# Mutating an antibody Fv against an acyl carrier protein

Target, the acyl carrier protein from Streptomyces achromogenes: MNYDDLAGLLVRMFDIDPVDLSPGTTLQQLDLDSLASVELAVACNEQFNTAVEETSFTPEHRLADIVTLLRPTGPSHQPNPRTGQGTKTDTDKQRQRRGR

Starting design, numbered sequentially along each chain: VH: EVQLVESGGGLVQPGGSLRLSCAASGFTLSEYAIHWVRQAPGKGLEWVGLIKPSRGILIYDPKFQDRATISADNSKNTAYLQMNSLRAEDTAVYYCARNHKKSIKYWGQGTLVTVSS VL: DIQMTQSPSSLSASVGDRVTITCRASRDIHDYLNWYQQKPGKAPKVLIYYTDELEEGVPSRFSGSGSGTDYTLTISSLQPEDFATYYCLQYLSNQFTFGQGTKVEIK

The two are predicted to dock like this:
Amino acid sequence: MNYDDLAGLLVRMFDIDPVDLSPGTTLQQLDLDSLASVELAVACNEQFNTAVEETSFTPEHRLADIVTLLRPTGPSHQPNPRTGQGTKTDTDKQRQRRGR
Amino acid sequence: EVQLVESGGGLVQPGGSLRLSCAASGFTLSEYAIHWVRQAPGKGLEWVGLIKPSRGILIYDPKFQDRATISADNSKNTAYLQMNSLRAEDTAVYYCARNHKKSIKYWGQGTLVTVSS
Amino acid sequence: DIQMTQSPSSLSASVGDRVTITCRASRDIHDYLNWYQQKPGKAPKVLIYYTDELEEGVPSRFSGSGSGTDYTLTISSLQPEDFATYYCLQYLSNQFTFGQGTKVEIK
């Protein structure tokens, strides 16, 4: 799943001018409220076979951030008593490929 | 009522310039993407570029980027297309158009530009 | 740059015929495709946006379909007012490209 897949879903679901869509566009800039953001998360999980928590999207999230949140994480991570911390996600490579 | 009216067409010489106006009424132009599209006689539609003033967005088809300038004057509720270094192939009806939701829906009547010696 | 190949370039048909017009993109355009109708001396009129969504006031005999690179406009039963030129427009990533058009003429 990539940026273009997410942008297409947004155009299908909402009355958005496609001109406004870019990796740097925030949900707030699209005038998507908390209900719309939950609807988007649910639709993403269905369309892209992901499992993001339905309230994970915030108004400050850029569309590039949402693409990153929808990426599969690495191998399953669970807190280990010896380590105490979770796995990291790789969020930066998508933004660099979308540079000017 | 949403209306767009193009003006500024006419006869120009090769190598000359044109400045077309797109006067908007019934809506605030700065809040919408305004597209410029042209059509040579007997030919298909060709996208030139767009401006969306409220978002600071200005995009050109690469074919025109070196000689076209799209702008807007929000106090006149008007968008403009300036083209320089005109050639015979720039002869066309020039349209401006506004989006509605997901589509370019509202179109002006067009203004004819003829580039001829 | 994304190229659009529209076919056929023209066709002749009778009232009542089913008409199919296709556009093929040079790459996946993620359903970012609209269909326009244009009559001589008039500005284009949008029929279908985002592949298959019918614009308000457009008769239901018009429909759109497709995905990926291949998209289709269908007129289920051609009416006298449908003789016109039809264009597709792709708009992926704010790159706007019209197909070259399909002229639908009276047989």

Every structure and outcome here is a computer prediction, with no laboratory measurement behind it.

## Design 1: heavy Ile57 to Phe

What does this mutation do to the interaction with the target?

Prediction: It tightens the interaction relative to the start, and this design becomes the current lead.

Heavy Ile57 rests against target Val19, whereas Phe lies against target Asp20 and Ser22. The binder also shifts: heavy Lys102 gains a salt bridge to target Asp15, while heavy Lys52 loses one to target Asp17. The gain may owe as much to this rearrangement as to the ring itself.

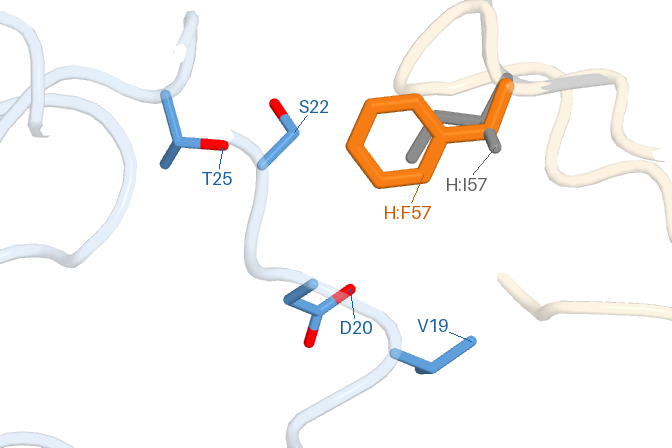
Heavy Ile57 to Phe, with the old side chain in gray, the new one in orange, and target Val19, Asp20 and Ser22 in blue. Throughout, dashed lines are the polar contacts of just the one model drawn; the text counts only contacts that most of the models share.

## Design 2: light Tyr50 to Trp

If Trp is introduced here, what happens to binding?

Prediction: Binding is expected to fall sharply, so Tyr stays.

Light Tyr50 touches target Val11. With Trp, the binder can no longer be placed reliably on the target. Both residues are aromatic, so the trouble may be the bulk of the double ring or the loss of the hydroxyl.

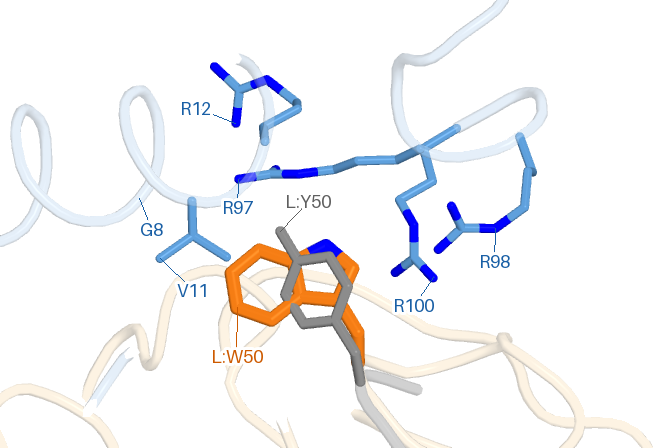
Light Tyr50 to Trp, with target Gly8, Val11 and Arg12.

## Design 3: light Tyr50 to Arg, Tyr91 to Asn and Ser93 to Leu

Do these mutations bring about stronger binding than the current lead's?

Prediction: No, modelled binding weakens greatly, and none is kept.

In the current lead, light Tyr50 and Tyr91 cover target Val11 and Pro18, and light Ser93 hydrogen-bonds to target Asp4. The mutant has no dependable bound structure. Putting polar groups against nonpolar residues while removing a hydrogen bond plausibly hurts, but the three effects cannot be separated.

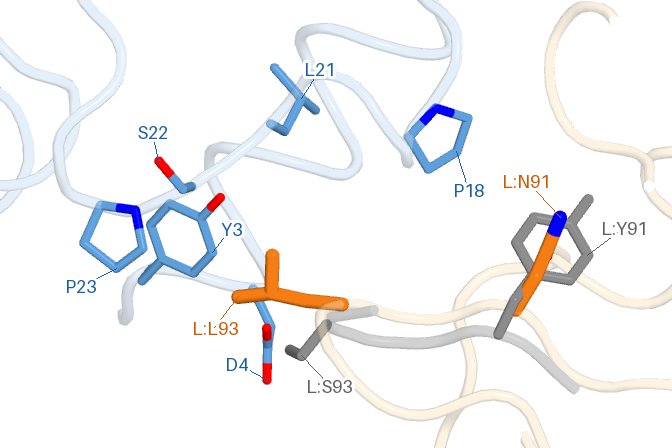
Light Ser93 to Leu and Tyr91 to Asn, overlaid on the current lead's pose, with target Tyr3, Asp4 and Pro18.

## Design 4: heavy Asn99 to Gln, light Tyr32 to Phe and light Ser93 to Asn

What do these mutations do to the interaction?

Prediction: They tighten it greatly, and all three pass into the current lead.

Light Tyr32 touches target Val11 and Pro18; Phe keeps both and also lies against Ala7 and Gly8 on the target helix, a surface suited to a nonpolar ring. Heavy Gln99 stays against target Val19 but lacks the hydrogen bond Asn made to target Asp17. Light Asn93, like Ser, hydrogen-bonds to target Asp4. This design alone cannot show which mutation matters most.

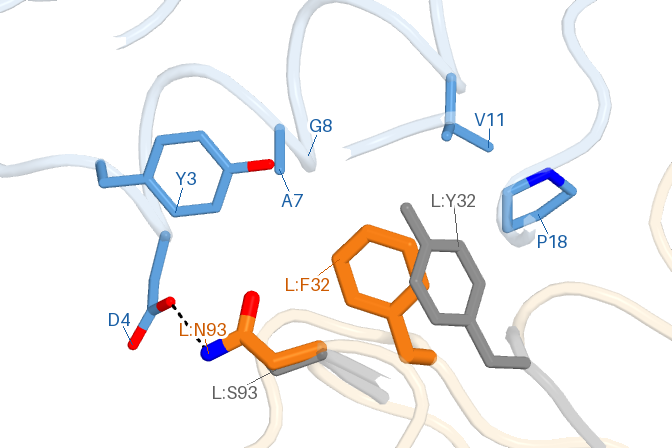
Light Tyr32 to Phe and Ser93 to Asn, with target Asp4, Ala7, Gly8, Val11 and Pro18.

## Design 5: heavy Glu31 to Asp, light His30 to Asn and light Tyr91 to Phe

What happens to binding when these three are introduced?

Prediction: Computed binding decreases, and the current lead stands.

Heavy residue 31 makes no lasting target contact in either form. Light His30 leans on target Asp4 and Asp5, while Asn touches the first and hydrogen-bonds to the second. Light Phe91 preserves the contact with target Pro18. The binder moves, and light Asp31 gains a salt bridge to target Arg12. These contacts do not explain the decline.

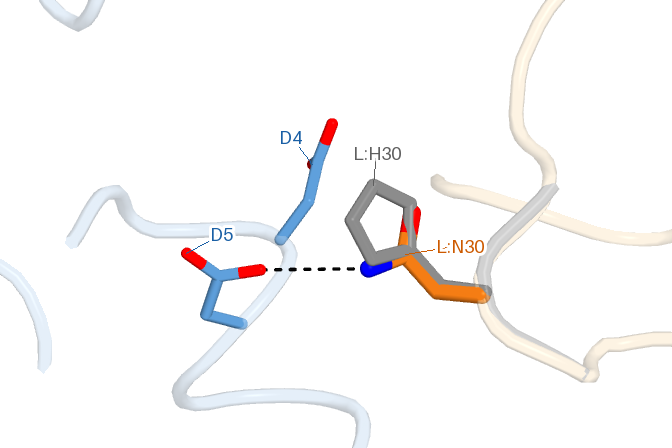
Light His30 to Asn, with target Asp4 and Asp5.

## Design 6: heavy Arg55 to Tyr, heavy Lys102 to Ile and light Asn94 to Phe

Does this combination bind more strongly than the current lead?

Prediction: No, predicted binding is far weaker, and the mutations are dropped.

Heavy Arg55 forms a salt bridge with target Asp20, hydrogen-bonds to its backbone and to target Thr25, and touches target Gln29. Heavy Lys102 and light Asn94 hydrogen-bond to the target backbone at Val11 and Val19, respectively. The mutant yields no trustworthy complex, perhaps because it gives up these polar links and two positive charges beside an acidic surface.

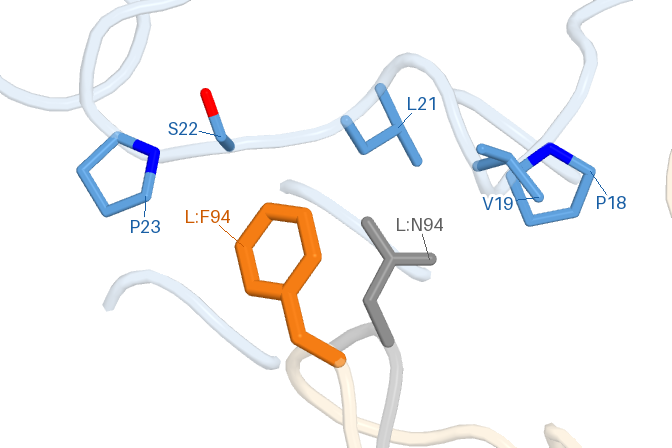
Light Asn94 to Phe, overlaid on the current lead's pose, with target Pro18, Val19 and Leu21.

## Design 7: light Asn94 to Leu

What does Leu do to the interaction?

Prediction: Nothing notable; the interaction holds, and the current lead keeps Asn.

Leu still touches target Val19, although its side chain cannot make Asn's hydrogen bond to that residue's backbone. The pose adjusts, bringing heavy Lys102 against target Asp15. The hydrogen bond therefore seems dispensable when a nonpolar residue of similar size fills the space.

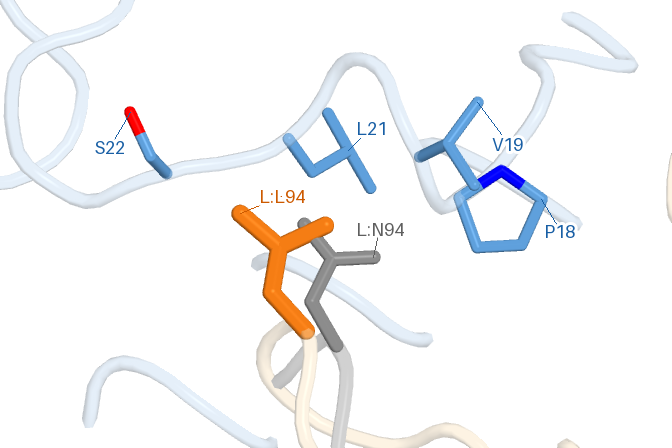
Light Asn94 to Leu, with target Pro18, Val19, Leu21 and Ser22.

## Design 8: heavy Arg55 to Leu, light Asn93 to Asp and light Asn94 to Gly

With these mutations in place, what happens to binding?

Prediction: Modelled binding drops steeply, so none carries forward.

No reliable pose emerges. Leu cannot reproduce heavy Arg55's polar bonds to target Asp20 and Thr25, and Gly removes the side chain that meets target Val19. Light Asp93 would also put a negative charge beside target Asp4. Any of these could contribute.

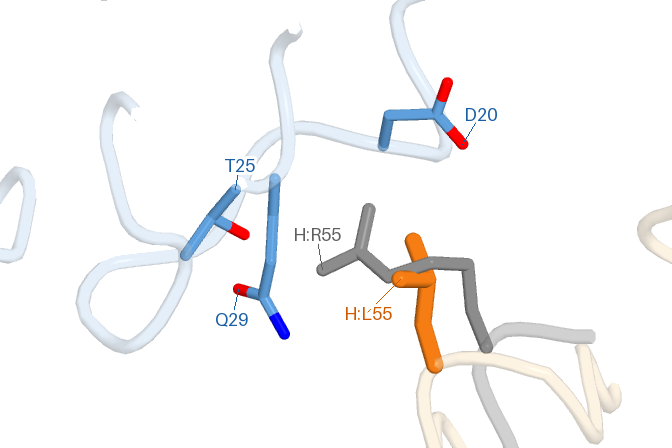
Heavy Arg55 to Leu, with target Asp20, Thr25 and Gln29.

## Design 9: heavy Arg55 to Leu, light Asp31 to Lys and light Asn94 to Asp

Does stronger binding result from this set?

Prediction: No, binding is predicted to weaken severely, and the current lead is unchanged.

The binder's placement is again uncertain. Light Asp31 only grazes target Arg12 in the current lead, but Lys there could repel it. Heavy Arg55's salt bridge to target Asp20 is removed, and Asp lacks the amide with which light Asn94 can donate a hydrogen bond to the backbone of target Val19. No single cause is isolated.

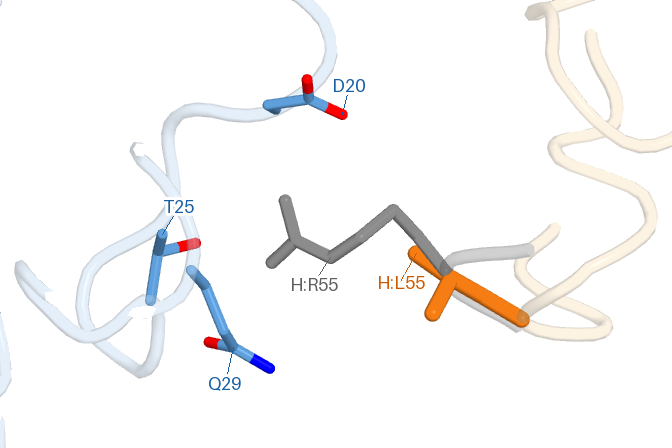
Heavy Arg55 to Leu, overlaid on the current lead's pose, with target Asp20, Thr25 and Gln29.

## Design 10: heavy Arg55 to Leu, heavy Phe57 to Leu and light Arg27 to Tyr

How do these mutations affect the interaction?

Prediction: They loosen it and are not kept.

Heavy Leu55 touches target Asp20 without Arg's polar bonds. Heavy Leu57 only brushes target Val19, where Phe covered both Val19 and Asp20. Light Arg27 pairs with target Asp4, but Tyr finds no stable partner. The shifted pose adds a salt bridge between light Asp31 and target Arg12, apparently too little to compensate.

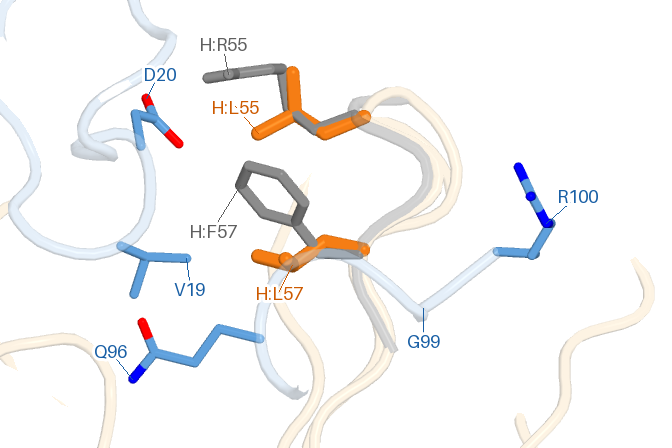
Heavy Arg55 to Leu and Phe57 to Leu, with target Val19 and Asp20.

## Design 11: light Asn94 to Lys

If Lys takes this position, what happens to binding?

Prediction: Computed binding decreases, and Asn remains.

Like Leu, Lys touches target Val19 without the backbone hydrogen bond. This time the binder's movement also breaks heavy Arg55's hydrogen bonds to target Asp20 and Thr25 and lifts heavy Phe57 off Asp20. The long, charged side chain may do its harm by disturbing contacts elsewhere.

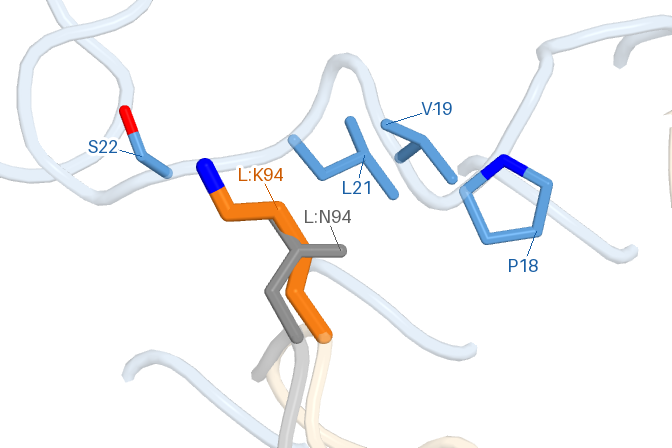
Light Asn94 to Lys, with target Pro18, Val19, Leu21 and Ser22.

## Design 12: light Phe32 to Tyr

Does restoring Tyr give stronger binding than the current lead's?

Prediction: No, modelled binding is much weaker, so Phe is retained.

Phe spans target Ala7, Gly8, Val11 and Pro18. Tyr hydrogen-bonds to the Ala7 backbone and touches Gly8, but loses Val11 and Pro18. Its hydroxyl probably keeps the ring from settling on this nonpolar patch. This single reversal identifies light Phe32 as an important part of the gain in design 4.

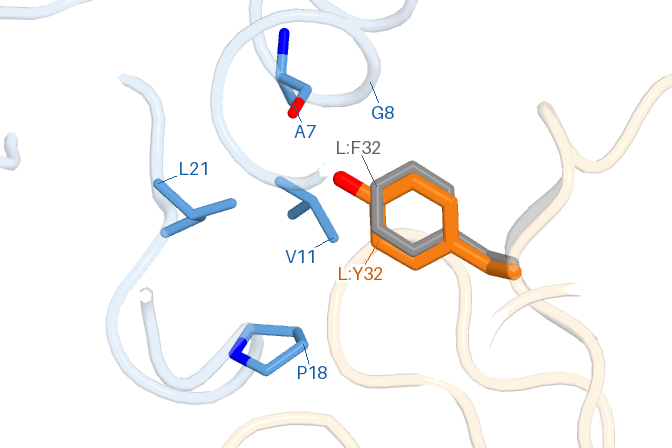
Light Phe32 to Tyr, with target Ala7, Gly8, Val11 and Pro18.

## Design 13: heavy Lys102 to Glu

What does this charge reversal do to the interaction?

Prediction: It loosens the interaction drastically, and Lys stays.

Heavy Lys102 lies along target Val11 and Pro18 and hydrogen-bonds to the Val11 backbone. With Glu, no convincing complex forms in the prediction. Glu is shorter, cannot donate that bond through its side chain, and may be repelled by target Asp15 and Asp17.

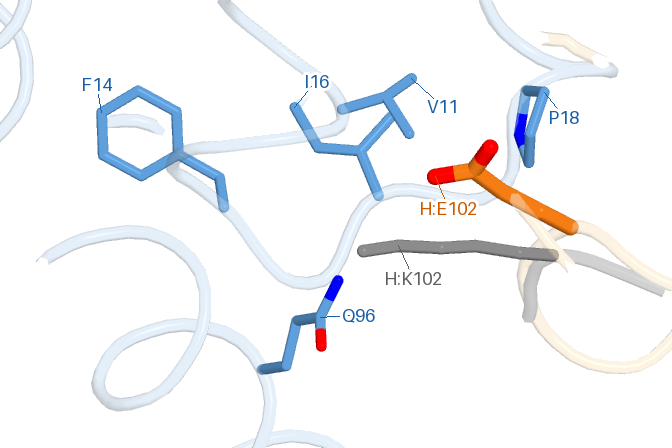
Heavy Lys102 to Glu, overlaid on the current lead's pose, with target Val11, Phe14, Ile16 and Pro18.

## Design 14: heavy Glu31 to Asp, Phe57 to Ile and Gln99 to Asn

What happens to binding when these mutations are combined?

Prediction: Expected binding stays about level, and the current lead is kept.

Heavy residue 31 still has no stable target partner. Heavy Ile57 holds target Val19 but releases Asp20, and heavy Asn99 trades target Val19 for a hydrogen bond to Asp17. As the binder shifts, heavy Arg55 loses hydrogen bonds while heavy Lys52 and light Tyr50 gain contacts. Neither heavy Phe57 nor Gln99 looks essential, though opposing effects could cancel.

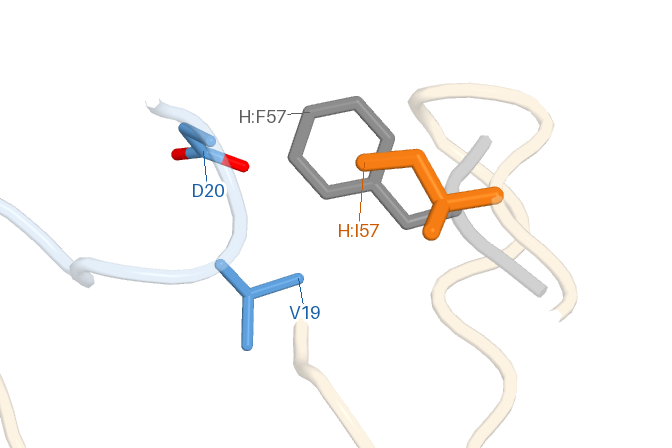
Heavy Phe57 to Ile, with target Val19 and Asp20.

## Design 15: heavy Lys52 to Pro

Does Pro bring about stronger binding?

Prediction: No, predicted binding weakens, and the mutation is dropped.

Heavy Lys52 forms salt bridges with target Asp17 and Asp20, whereas Pro makes no lasting contact. Nearby heavy Arg55 also loses its polar bonds to target Asp20 and Thr25 as the pose changes. Both the missing charge and proline's constraint on the loop could be responsible.

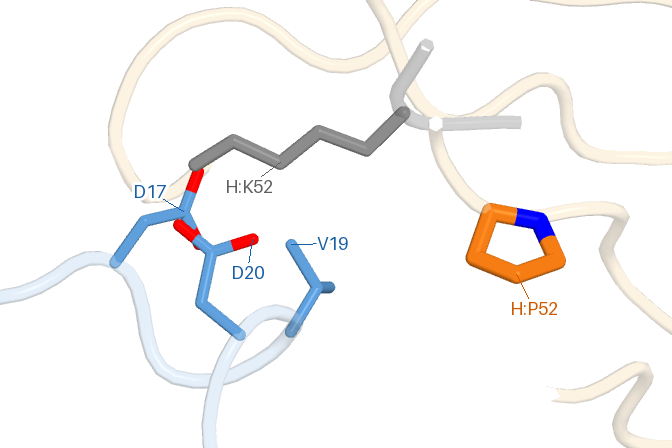
Heavy Lys52 to Pro, with target Asp17, Val19 and Asp20.

## Design 16: light Phe32 to Gly

What does Gly here do to the interaction?

Prediction: It loosens the interaction greatly, so Phe remains.

Gly keeps none of the ring's contacts with target Ala7, Gly8, Val11 and Pro18. The binder slips, costing heavy Arg55 its hydrogen bonds to target Asp20 and Thr25. Together with the Tyr result, this suggests that the patch needs a side chain both large and nonpolar.

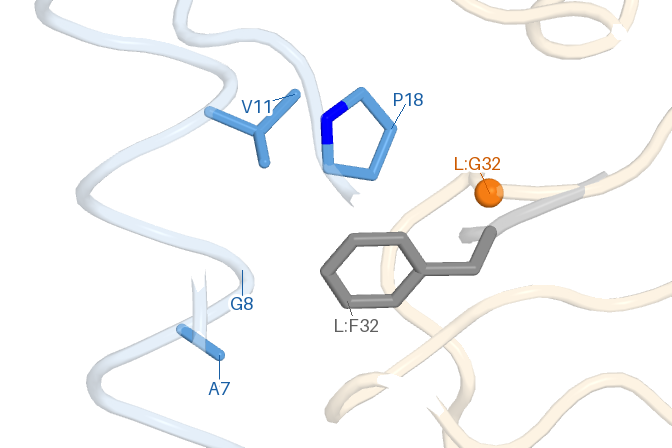
Light Phe32 to Gly, with target Ala7, Gly8, Val11 and Pro18.

## Design 17: heavy Lys101 to Gln

If Gln is introduced here, what happens to binding?

Prediction: Modelled binding increases, and this design becomes the current lead.

Heavy Lys101 forms a salt bridge with target Asp15. Gln gives that up, and a backbone hydrogen bond to target Asp17 appears. Nearby heavy Gln99 now also hydrogen-bonds to Asp17. The loop may sit better this way, enough to outweigh the lost charge pair.

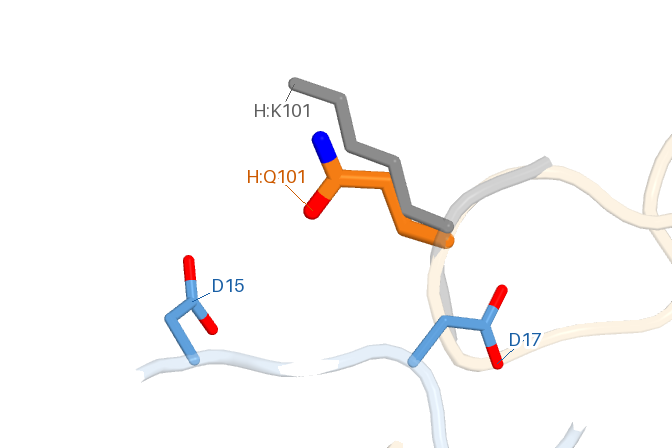
Heavy Lys101 to Gln, with target Asp15 and Asp17.

## The resulting design

Design 17 is the best overall, with a confidently modelled interface and far better predicted binding than the start. It carries heavy Ile57 to Phe, Asn99 to Gln and Lys101 to Gln, plus light Tyr32 to Phe and Ser93 to Asn.

Final sequence: VH: EVQLVESGGGLVQPGGSLRLSCAASGFTLSEYAIHWVRQAPGKGLEWVGLIKPSRGFLIYDPKFQDRATISADNSKNTAYLQMNSLRAEDTAVYYCARQHQKSIKYWGQGTLVTVSS VL: DIQMTQSPSSLSASVGDRVTITCRASRDIHDFLNWYQQKPGKAPKVLIYYTDELEEGVPSRFSGSGSGTDYTLTISSLQPEDFATYYCLQYLNNQFTFGQGTKVEIK

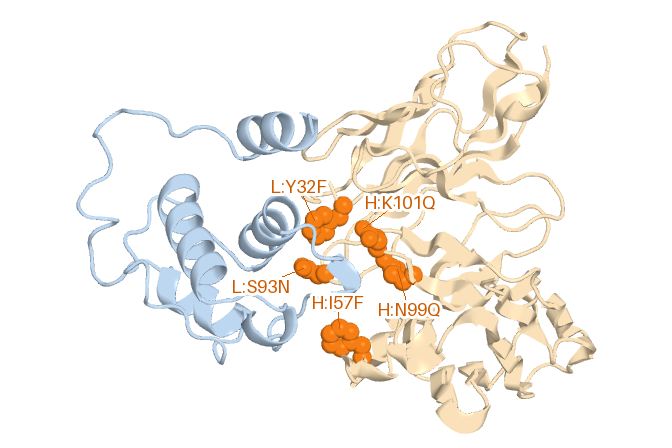
The final complex, with the target in pale blue, the binder in pale orange and the mutated side chains as orange spheres.

## What this target wants from a binder

The predictions favor a large nonpolar ring at light position 32, covering target Ala7, Gly8, Val11 and Pro18. Phe does much better there than Tyr or Gly. Light Tyr50, light Tyr91 and the long, positive side chain of heavy Lys102 complete the cover over target Val11 and Pro18.

Around that patch, they favor positive charges and hydrogen-bond donors facing the target's acidic residues: heavy Lys52 and Arg55 at target Asp20, and light Arg27 and Asn93 at target Asp4. Every design replacing heavy Arg55 fares worse, though it is never mutated alone. Positive charge does not help everywhere, since neutral Gln is preferred at heavy 101.

There is some latitude at heavy 57 and 99, and light 94 accepts Asn or Leu against target Val19. The predictions argue against Lys at light 94, Trp at light 50, Pro at heavy 52 and Glu at heavy 102.